Client: The site mixes very different chemistry in a small area. Acidic and basic side chains sit beside an exposed aromatic ring, with a small greasy patch next to them. A binder has to answer the charges and still cover the ring and the grease. The target is an HTH cro/C1-type domain-containing protein from Bacteria, a fold best known from DNA-binding regulators. The binder is an antibody Fv.

Target sequence: MGKEIRLKFGRRIRRLREKKGWTQEELAYRAGLAVRQVQYLESKNPSPAKIDTIEMIAKAFGISCSRLLDL
Starting design, heavy chain then light chain: VH: EVQLLESGGGLVQPGGSLRLTCATSGFTSKNVILSWVRQAPGKGLEWVSSYLLSGSKTYYADSVKGRFTISRDNSKSTLSLHMNSLRAEDSALYFCAKFELGDRPGTFSMSWGQGTLVTVSS VL: DIQMTQSPSTLSASVGDRVTITCRASQSINIHLAWYQQKPGKAPKLLIYTASSLQSGVPSRFSGSGSGTEFTLTISSLQPDDFATYYCQHHDFASYTFGQGTKVEIK

Here is the predicted structure of the unmutated complex.
Amino acid sequence: MGKEIRLKFGRRIRRLREKKGWTQEELAYRAGLAVRQVQYLESKNPSPAKIDTIEMIAKAFGISCSRLLDL
Amino acid sequence: EVQLLESGGGLVQPGGSLRLTCATSGFTSKNVILSWVRQAPGKGLEWVSSYLLSGSKTYYADSVKGRFTISRDNSKSTLSLHMNSLRAEDSALYFCAKFELGDRPGTFSMSWGQGTLVTVSS
Amino acid sequence: DIQMTQSPSTLSASVGDRVTITCRASQSINIHLAWYQQKPGKAPKLLIYTASSLQSGVPSRFSGSGSGTEFTLTISSLQPDDFATYYCQHHDFASYTFGQGTKVEIK
């Protein structure tokens, strides 16, 4: 349960960071996350994201949480 | 402990070229950014260029774009800065620096070499 | 281009003084600011990262604060080893911009 939404979220993150020209390391730095957290979120077996993690990523991209979750 | 050792500095005429190298002591995690930072005599610090190890991605200050090229030889654990079309304002002590992203979110460390002097003068 | 402006350029102080150095960014840099100490003929030494986090091995008399456009470095009780030049740095992942430096001199 929930794997499909996690895969969609990972692809959304990847699309948004690649649009900015960012590596996973750059996203992690700007969001205040460990690099491995970003790697797991984008992987083929993604971790669930905490609400706090979603907010940190949204702030890094300069968008609302609502816009980030528009999967 | 990883030590950074710069070499290749010297006297060169305007328009000339020079290659700086930095020995990184052979140990580098993949979450590392290697950088060149310069300091003209009596002046402040100025960032020149960076190399992101994990993605082989390069970054340049506007003042050196198109003239300087940063590169890494992973087999020799060396960072290079190839400098072309040198100008008087490029005269500086050039430091090699290593920025390492920490294991915990938002943590990192930084190490510096002692610098190699470049003088551009006719 | 983000400009980093430090003040003061030079500061005279005595051992035991509380010292405060200010760094202003021309636009918001969030918390992506570092502070360095540099002594003549030496490489810079990282003191503070992400605006307020103390680097390992740095004495607790050093502290950093601020976010957005205004940041401070404070030395609570100046020691003889602290007479040096201090730089703030916008650490934009792999691109950096340094302030012009603040020289802390013995009074």
């Amino acid at each position: 349960m929930g794997k499909e939404i996690r895969l969609k979220f990972g692809r959304r993150i990847r699309r948004l960071r690649e649009k900015k020209g960012w590596t996973q390391e750059e996203l992690a730095y700007r969001a205040g996350l460990a690099v491995r957290q970003v790697q797991y979120l984008e992987s083929k077996n993604p971790s669930p994201a905490k609400i706090d993690t979603i907010e940190m990523i949204a702030k890094a991209f300069g968008i609302s949480c609502s816009r980030l979750l528009d999967l | 402990e990883v030590q950074l050792l710069e070499s290749g500095g010297g006297l060169v005429q305007p328009g000339g070229s020079l290659r700086l190298t930095c020995a990184t002591s052979g140990f580098t995690s993949k979450n590392v950014i290697l950088s060149w930072v310069r300091q003209a005599p009596g002046k402040g610090l100025e960032w020149v260029s960076s190399y992101l190890l994990s993605g082989s991605k390069t970054y340049y200050a506007d003042s050196v774009k198109g003239r300087f090229t940063i590169s890494r030889d992973n087999s020799k654990s060396t960072l290079s800065l190839h400098m072309n079309s040198l100008r008087a304002e490029d005269s500086a002590l050039y430091f090699c620096a290593k920025f390492e992203l920490g294991d915990r979110p938002g943590t990192f460390s930084m190490s510096w070499g002692q610098g190699t002097l470049v003088t551009v003068s006719s | 281009d983000i400009q980093m402006t430090q003040s003061p350029s030079t500061l005279s102080a005595s051992v035991g003084d509380r010292v405060t150095i200010t760094c202003r960014a021309s636009q918001s840099i969030n918390i992506h600011l570092a502070w360095y100490q540099q002594k003549p003929g030496k490489a810079p030494k990282l003191l503070i990262y992400t605006a307020s986090s103390l680097q390992s091995g740095v004495p607790s008399r050093f502290s950093g604060s601020g976010s957005g456009t205004e940041f401070t470095l404070t030395i609570s009780s100046l020691q003889p080893d602290d007479f040096a030049t201090y730089y703030c740095q916008h650490h934009d992942f792999a691109s950096y911009t340094f302030g012009q430096g603040t020289k802390v001199e013995i009074k």

Consultant: Each chain is numbered sequentially from its first residue, so these are not standard antibody numbers. On the target, E25, E26 and R30 carry the charges, Y29 is the ring, and L33, A34 and V35 form the greasy patch. Nothing here is measured: the structures are computed, and each effect rests on how a structure prediction model scores the interface. The starting design is the first template, and a replacement is carried forward only when predicted affinity rises.

Client: Trial 1 is heavy-chain K30N, in CDR-H1. What does K30 do, and what follows?

Consultant: K30 makes no lasting contact with the target. Predicted affinity is about unchanged, so the template keeps K30. N30 finds no steady partner either. Swapping a charged side chain for a neutral one probably matters little where neither engages the target.

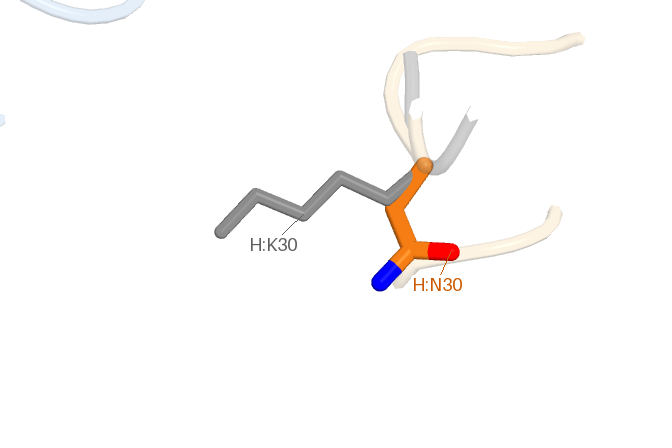
Heavy-chain K30N, with the old side chain in gray and the new one in orange; no target residue is close enough to be drawn in blue. Each close-up shows one of several predicted models, with close polar atoms joined by dashes; some don't hold up in repeat predictions, and the text doesn't count them.

Client: Trial 2 makes three replacements: heavy-chain S54K in CDR-H2, light-chain H32K in CDR-L1 and light-chain F93I in CDR-L3.

Consultant: In the template, S54 hydrogen-bonds to target E25, H32 lies against Y29, and F93 covers E25, E26 and Y29. With all three changed, predicted affinity is far lower, and the template stands. The model finds no binding arrangement it trusts, so there are no new contacts to read. Two aromatic side chains near Y29 are lost together, which may hurt, but the trial cannot say which replacement is to blame.

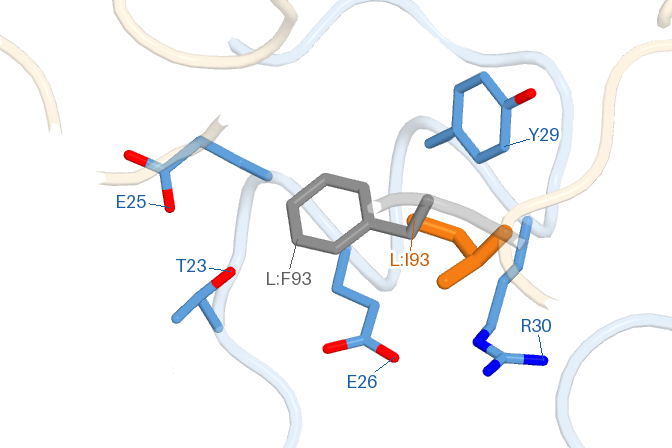
Light-chain F93I, drawn with target residues T23, E25, E26, Y29 and R30.

Client: Trial 3 is heavy-chain F108W, in CDR-H3.

Consultant: F108 has no steady contact with the target. Predicted affinity is higher with W108, which is carried forward into the template. The new side chain rests against target Y29. A likely reason is that the larger aromatic surface reaches a ring that the smaller one leaves alone.

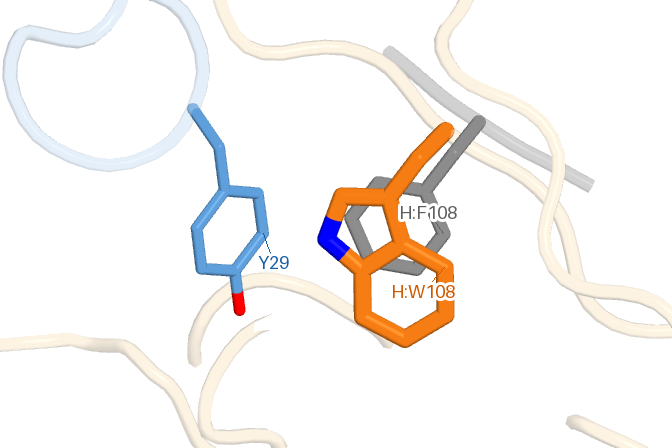
Heavy-chain F108W, drawn with target residue Y29.

Client: Trial 4 is heavy-chain P105G, also in CDR-H3.

Consultant: In the current template, P105 sits against target L33. Removing that side chain might look costly, yet predicted affinity is higher, and G105 joins W108 in the template. G105 only grazes G32, L33 and A34, so the contacts do not explain the gain.

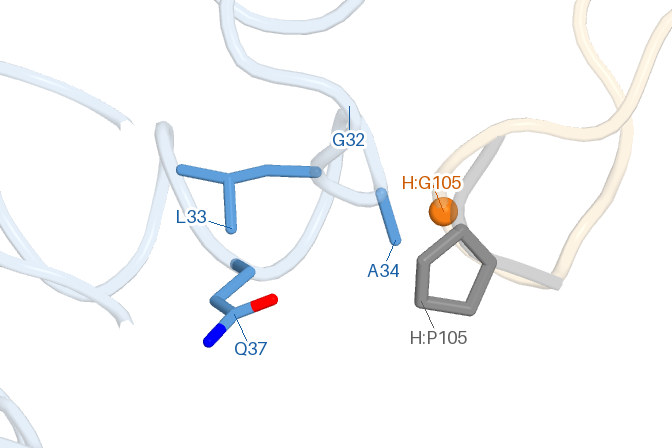
Heavy-chain P105G, drawn with target residues G32, L33, A34 and Q37.

Client: Trial 5 combines heavy-chain S54A, heavy-chain F99Y in CDR-H3 and light-chain F93R.

Consultant: S54 bonds to target E25, F99 lies on Y29, and F93 spans E25, E26 and Y29. Predicted affinity is far lower, so none of the three is kept. Again no reliable arrangement emerges. S54A removes a polar group that faces an acid, and F93R gives up an aromatic surface; either could contribute, but the trial does not separate them.

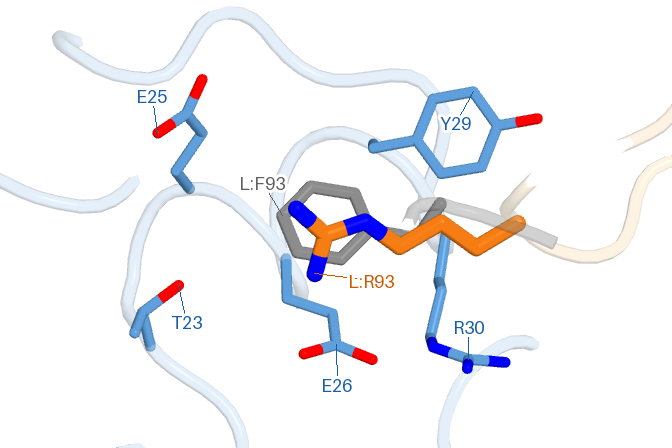
Light-chain F93R, drawn with target residues T23, E25, E26, Y29 and R30.

Client: Trial 6 takes heavy-chain L101A and G105N, both in CDR-H3, with light-chain D92L in CDR-L3.

Consultant: L101 packs against target E25, Y29 and V35, G105 skims the G32 to A34 stretch, and D92 forms a salt bridge with R30. The combination leaves predicted affinity far lower, and the template is unchanged. The model cannot place the variant with confidence. Losing both greasy bulk at 101 and the negative charge opposite R30 is a plausible cause, though the three effects stay tangled.

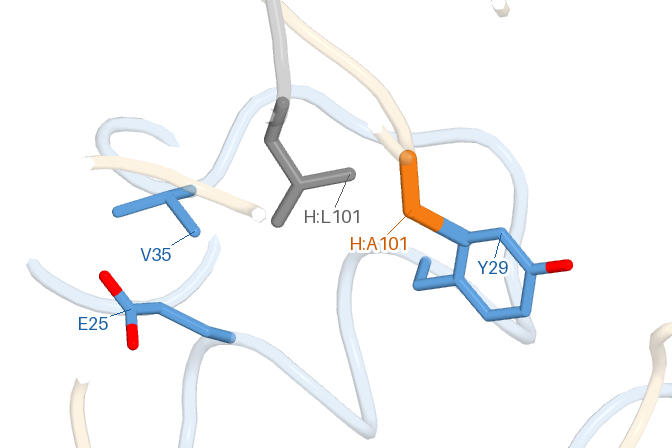
Heavy-chain L101A, drawn with target residues E25, Y29 and V35.

Client: Trial 7 is heavy-chain N31W in CDR-H1, heavy-chain G105N and light-chain F93L.

Consultant: N31 touches target V35, G105 makes its light contacts near L33, and F93 covers E25, E26 and Y29. Predicted affinity is far lower, and the template stays as it is. No dependable arrangement is found. L93 is greasy but not aromatic, which may suit Y29 less well, yet N31W and G105N are equally open to suspicion.

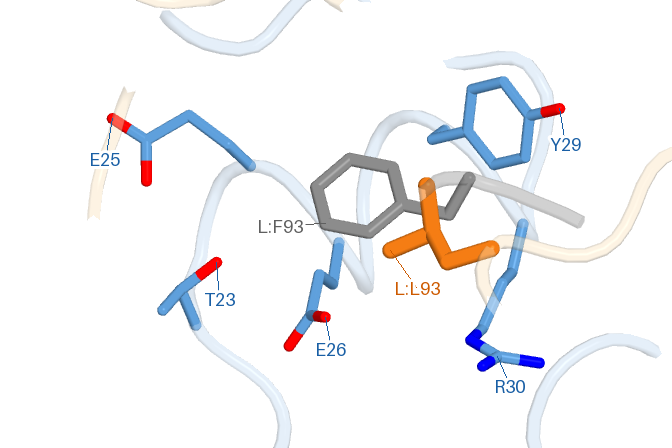
Light-chain F93L, drawn with target residues T23, E25, E26, Y29 and R30.

Client: Trial 8 changes light-chain position 93 alone: F93W.

Consultant: F93 has the same three partners as before: target E25, E26 and Y29. Predicted affinity is about unchanged, so F93 remains. W93 keeps all three contacts and adds a hydrogen bond to E26, while heavy-chain N31 and L101 lose their packing on V35. The gain in one place may simply offset the loss in the other.

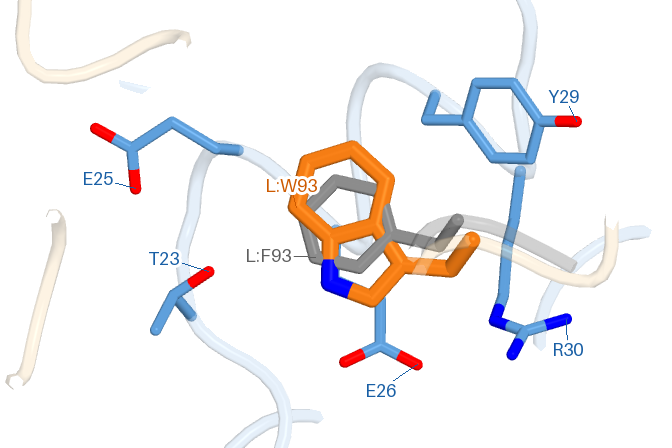
Light-chain F93W, drawn with target residues T23, E25, E26, Y29 and R30.

Client: Trial 9 is all heavy chain: S54K, R104W and G105W.

Consultant: S54 hydrogen-bonds to target E25, R104 brushes A34, and G105 lightly meets G32, L33 and A34. Predicted affinity is far lower, and all three replacements are dropped. This time the contacts can be read. K54 does form a salt bridge with E25, but W104 and W105 make only slight contacts, and L101 lets go of E25. Two bulky side chains may crowd the loop without gaining much surface. One well-matched charge does not rescue the set.

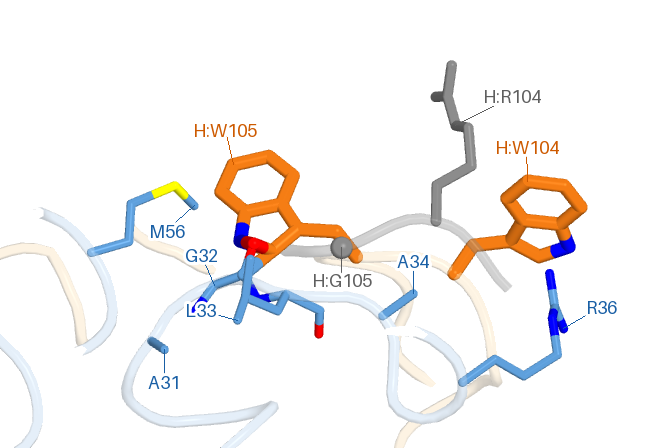
Heavy-chain R104W and G105W, drawn with target residues A31, G32, L33, A34, R36 and M56.

Client: Trial 10 is a single replacement, light-chain H91Y in CDR-L3.

Consultant: H91 meets target Y29 in three ways: a hydrogen bond through its backbone, another through its side chain, and packing. Predicted affinity is far lower, so H91 stays. Y91 keeps the backbone bond and the packing but not the side-chain bond. The antibody also settles differently, and heavy-chain F99 and L101 lose their packing on Y29. The larger side chain may not fit the original arrangement.

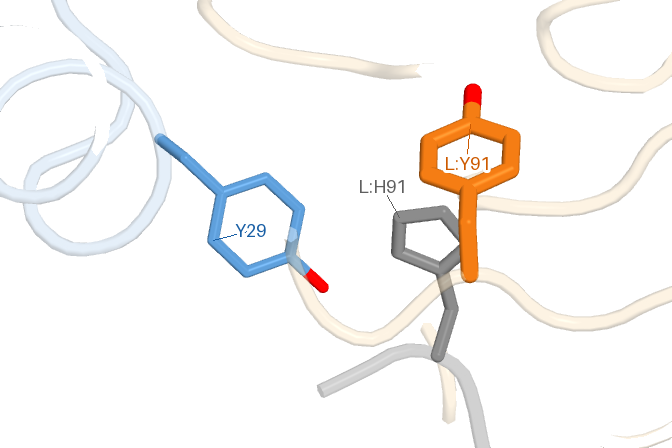
Light-chain H91Y, drawn with target residue Y29.

Client: Trial 11 is heavy-chain R104E, in CDR-H3.

Consultant: R104 does no more than brush target A34. Reversing its charge leaves predicted affinity about unchanged, and the template keeps R104. E104 has no steady contact. Nearby, heavy-chain D103 gains a hydrogen bond through its backbone to target R36, while L101 loses V35. The side chain at 104 probably has little direct role.

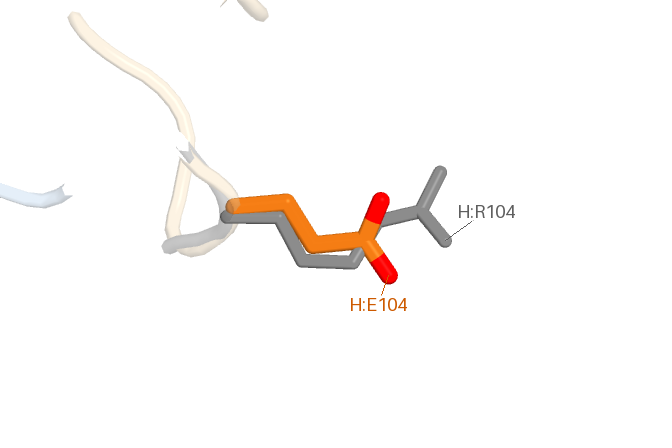
Heavy-chain R104E; no target residue is close enough to be drawn.

Client: Trial 12 is light-chain H32F, in CDR-L1.

Consultant: H32 packs against target Y29. Predicted affinity is far lower with F32, and the template is unchanged. The model offers no trustworthy placement for the variant. F32 is still aromatic, so a ring alone seems not to be enough; the polarity that histidine brings may be what is missing.

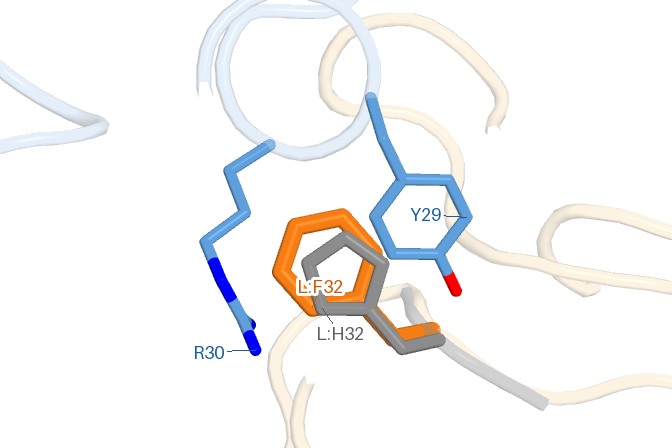
Light-chain H32F, with the variant laid onto the template's pose, drawn with target residues Y29 and R30.

Client: Trial 13 combines heavy-chain G105P with light-chain F93W and A94G, the last two in CDR-L3.

Consultant: G105 has only faint contacts with target G32, L33 and A34, F93 covers E25, E26 and Y29, and A94 touches nothing steadily. Predicted affinity is higher, and all three are carried forward, which returns position 105 to its starting residue. P105 now packs on L33 and A34, W93 holds the same three partners as F93, and G94 stays free of contact. Heavy-chain K30 and S54 also pack on E25, and S54 bonds to T23. The fuller contact may explain the gain, but the credit belongs to the combination.

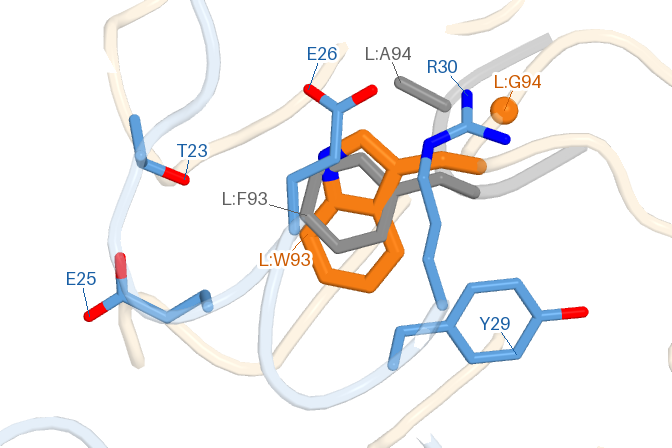
Light-chain F93W and A94G, drawn with target residues T23, E25, E26, Y29 and R30.

Client: With W108, P105, W93 and G94 in the template, trial 14 is heavy-chain P105L.

Consultant: P105 packs on target L33 and A34. Predicted affinity is lower, so P105 remains. L105 still covers L33 but no longer packs on A34. Greasy character alone does not seem to be enough here; the shape of the side chain may matter too.

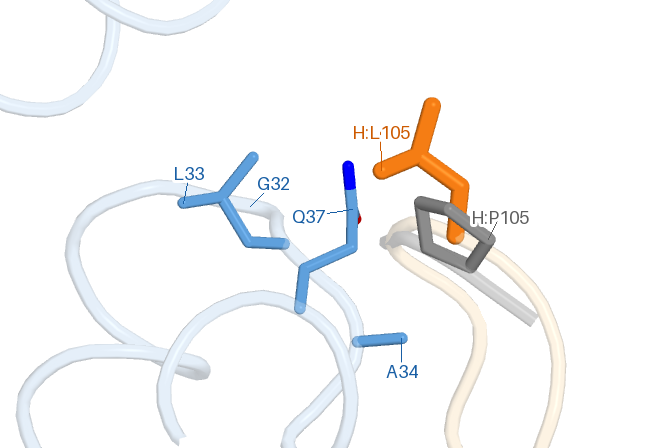
Heavy-chain P105L, drawn with target residues G32, L33, A34 and Q37.

Client: Trial 15 is heavy-chain K30R, N31F and P105V.

Consultant: K30 now rests on target E25, N31 lightly meets E25 and V35, and P105 covers L33 and A34. Predicted affinity is far lower, and the template holds. R30 loses its steady contact, F31 packs more firmly on E25 and V35, and V105 keeps only L33. S54 also loses T23, along with its packing on E25. Firmer contact at 31 apparently does not make up for these losses, whose separate weights are unknown.

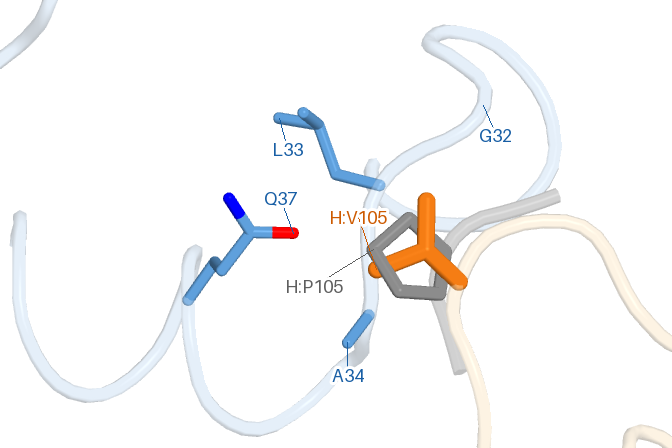
Heavy-chain P105V, drawn with target residues G32, L33, A34 and Q37.

Client: Trial 16 tests heavy-chain P105T on its own.

Consultant: The residue being replaced is the same P105, packed on target L33 and A34. Predicted affinity is lower, and P105 is retained. T105 merely grazes A34, and the backbone bond between heavy-chain G106 and target G32 is gone. D103 gains backbone bonds to V35 and R36, but R104 ends up near R36, where like charges repel. A more polar side chain is probably a poorer match for the greasy patch.

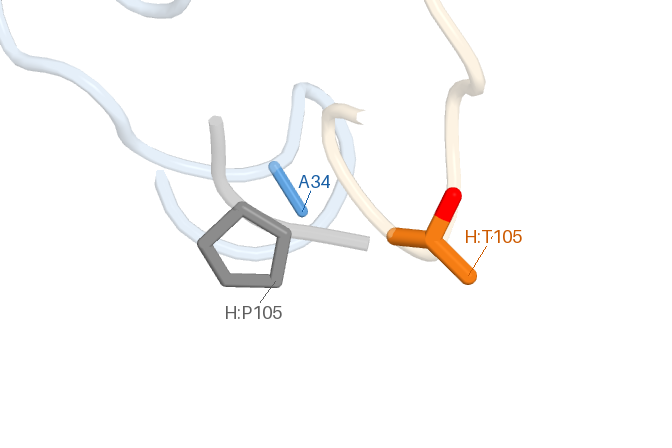
Heavy-chain P105T, with the old binder laid onto the new pose, drawn with target residue A34.

Client: Trial 17 is heavy-chain G106T in CDR-H3, light-chain N30Q in CDR-L1 and light-chain H91F.

Consultant: G106 shares a backbone-to-backbone hydrogen bond with target G32, N30 lightly touches R30 and K59, and H91 holds Y29 by two hydrogen bonds and packing. Predicted affinity is lower, and none of the three is adopted. T106 packs on G32 but loses the backbone bond, Q30 grazes only K59, and F91 lacks the side-chain bond to Y29. Lost hydrogen bonding is a reasonable suspect, though the trial cannot divide the effect.

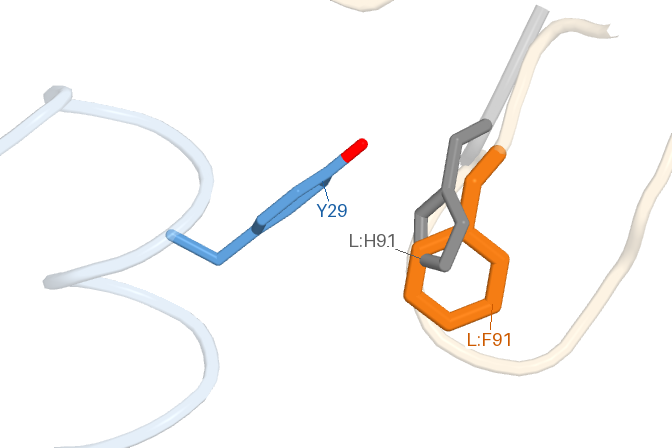
Light-chain H91F, drawn with target residue Y29.

Client: That completes the trials. Which design stands at the end?

Consultant: The template from trial 13. It differs from the starting design by heavy-chain F108W and light-chain F93W and A94G, and its predicted affinity is far higher than the start's. The model is only moderately confident in the interface, and whether the design really binds is unknown.

Final design, heavy chain then light chain: VH: EVQLLESGGGLVQPGGSLRLTCATSGFTSKNVILSWVRQAPGKGLEWVSSYLLSGSKTYYADSVKGRFTISRDNSKSTLSLHMNSLRAEDSALYFCAKFELGDRPGTWSMSWGQGTLVTVSS VL: DIQMTQSPSTLSASVGDRVTITCRASQSINIHLAWYQQKPGKAPKLLIYTASSLQSGVPSRFSGSGSGTEFTLTISSLQPDDFATYYCQHHDWGSYTFGQGTKVEIK

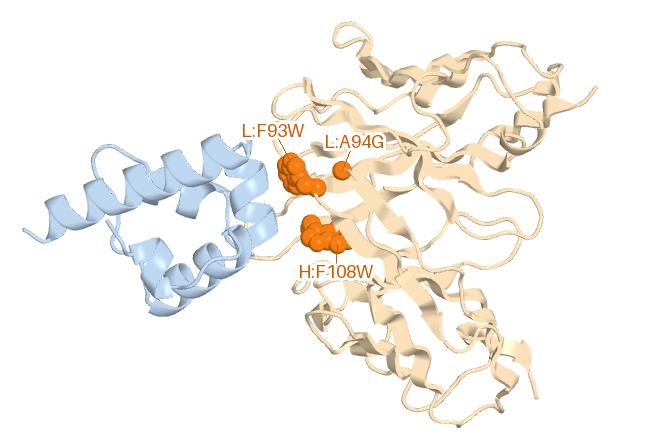
The whole final complex, with the target in pale blue, the binder in pale orange and the side chains that differ from the start as orange spheres.

Client: What, then, does this target want from a binder?

Consultant: The predictions favor a light chain that grips target Y29 and R30 with polar aromatics and a negative charge. H91 and H32 have the clearest support, since H91Y and H32F each lower predicted affinity sharply on their own. Both positions seem to want a ring that can also hydrogen-bond. D92 pairs with R30, and an acid is the natural choice there, but its only replacement came in a group.

Light-chain position 93 favors a broad aromatic. F and W score alike when swapped alone, while I, R and L appear only in groups that do badly, so the case against them is suggestive.

On the heavy chain, L101 and F99 supply greasy and aromatic cover for Y29. S54 offers a small polar contact to E25 and T23, and K57 bonds to the backbone of G21. K57 is never varied, and the other three change only in groups. W108 helps when introduced, although its contact with Y29 is not among the steady ones in the final interface.

Position 105, facing L33 and A34, depends on its surroundings. Glycine beats proline in one template, and proline returns with W93 and G94 in a better one. In that later template, L and T each lower predicted affinity alone, so proline is the favored choice there. At 106, glycine allows a backbone bond to G32 and is worth keeping, with the doubt that a grouped trial leaves.

What to avoid is bulk in the 104 to 105 stretch, the loss of hydrogen-bonding groups facing Y29, and the assumption that one new salt bridge or a firmer contact will pay for disturbing the rest. Side chains that touch nothing, such as K30 in the starting design or R104, tolerate change better, but K30 gains a contact with E25 later, so such freedom has to be checked again whenever the template changes.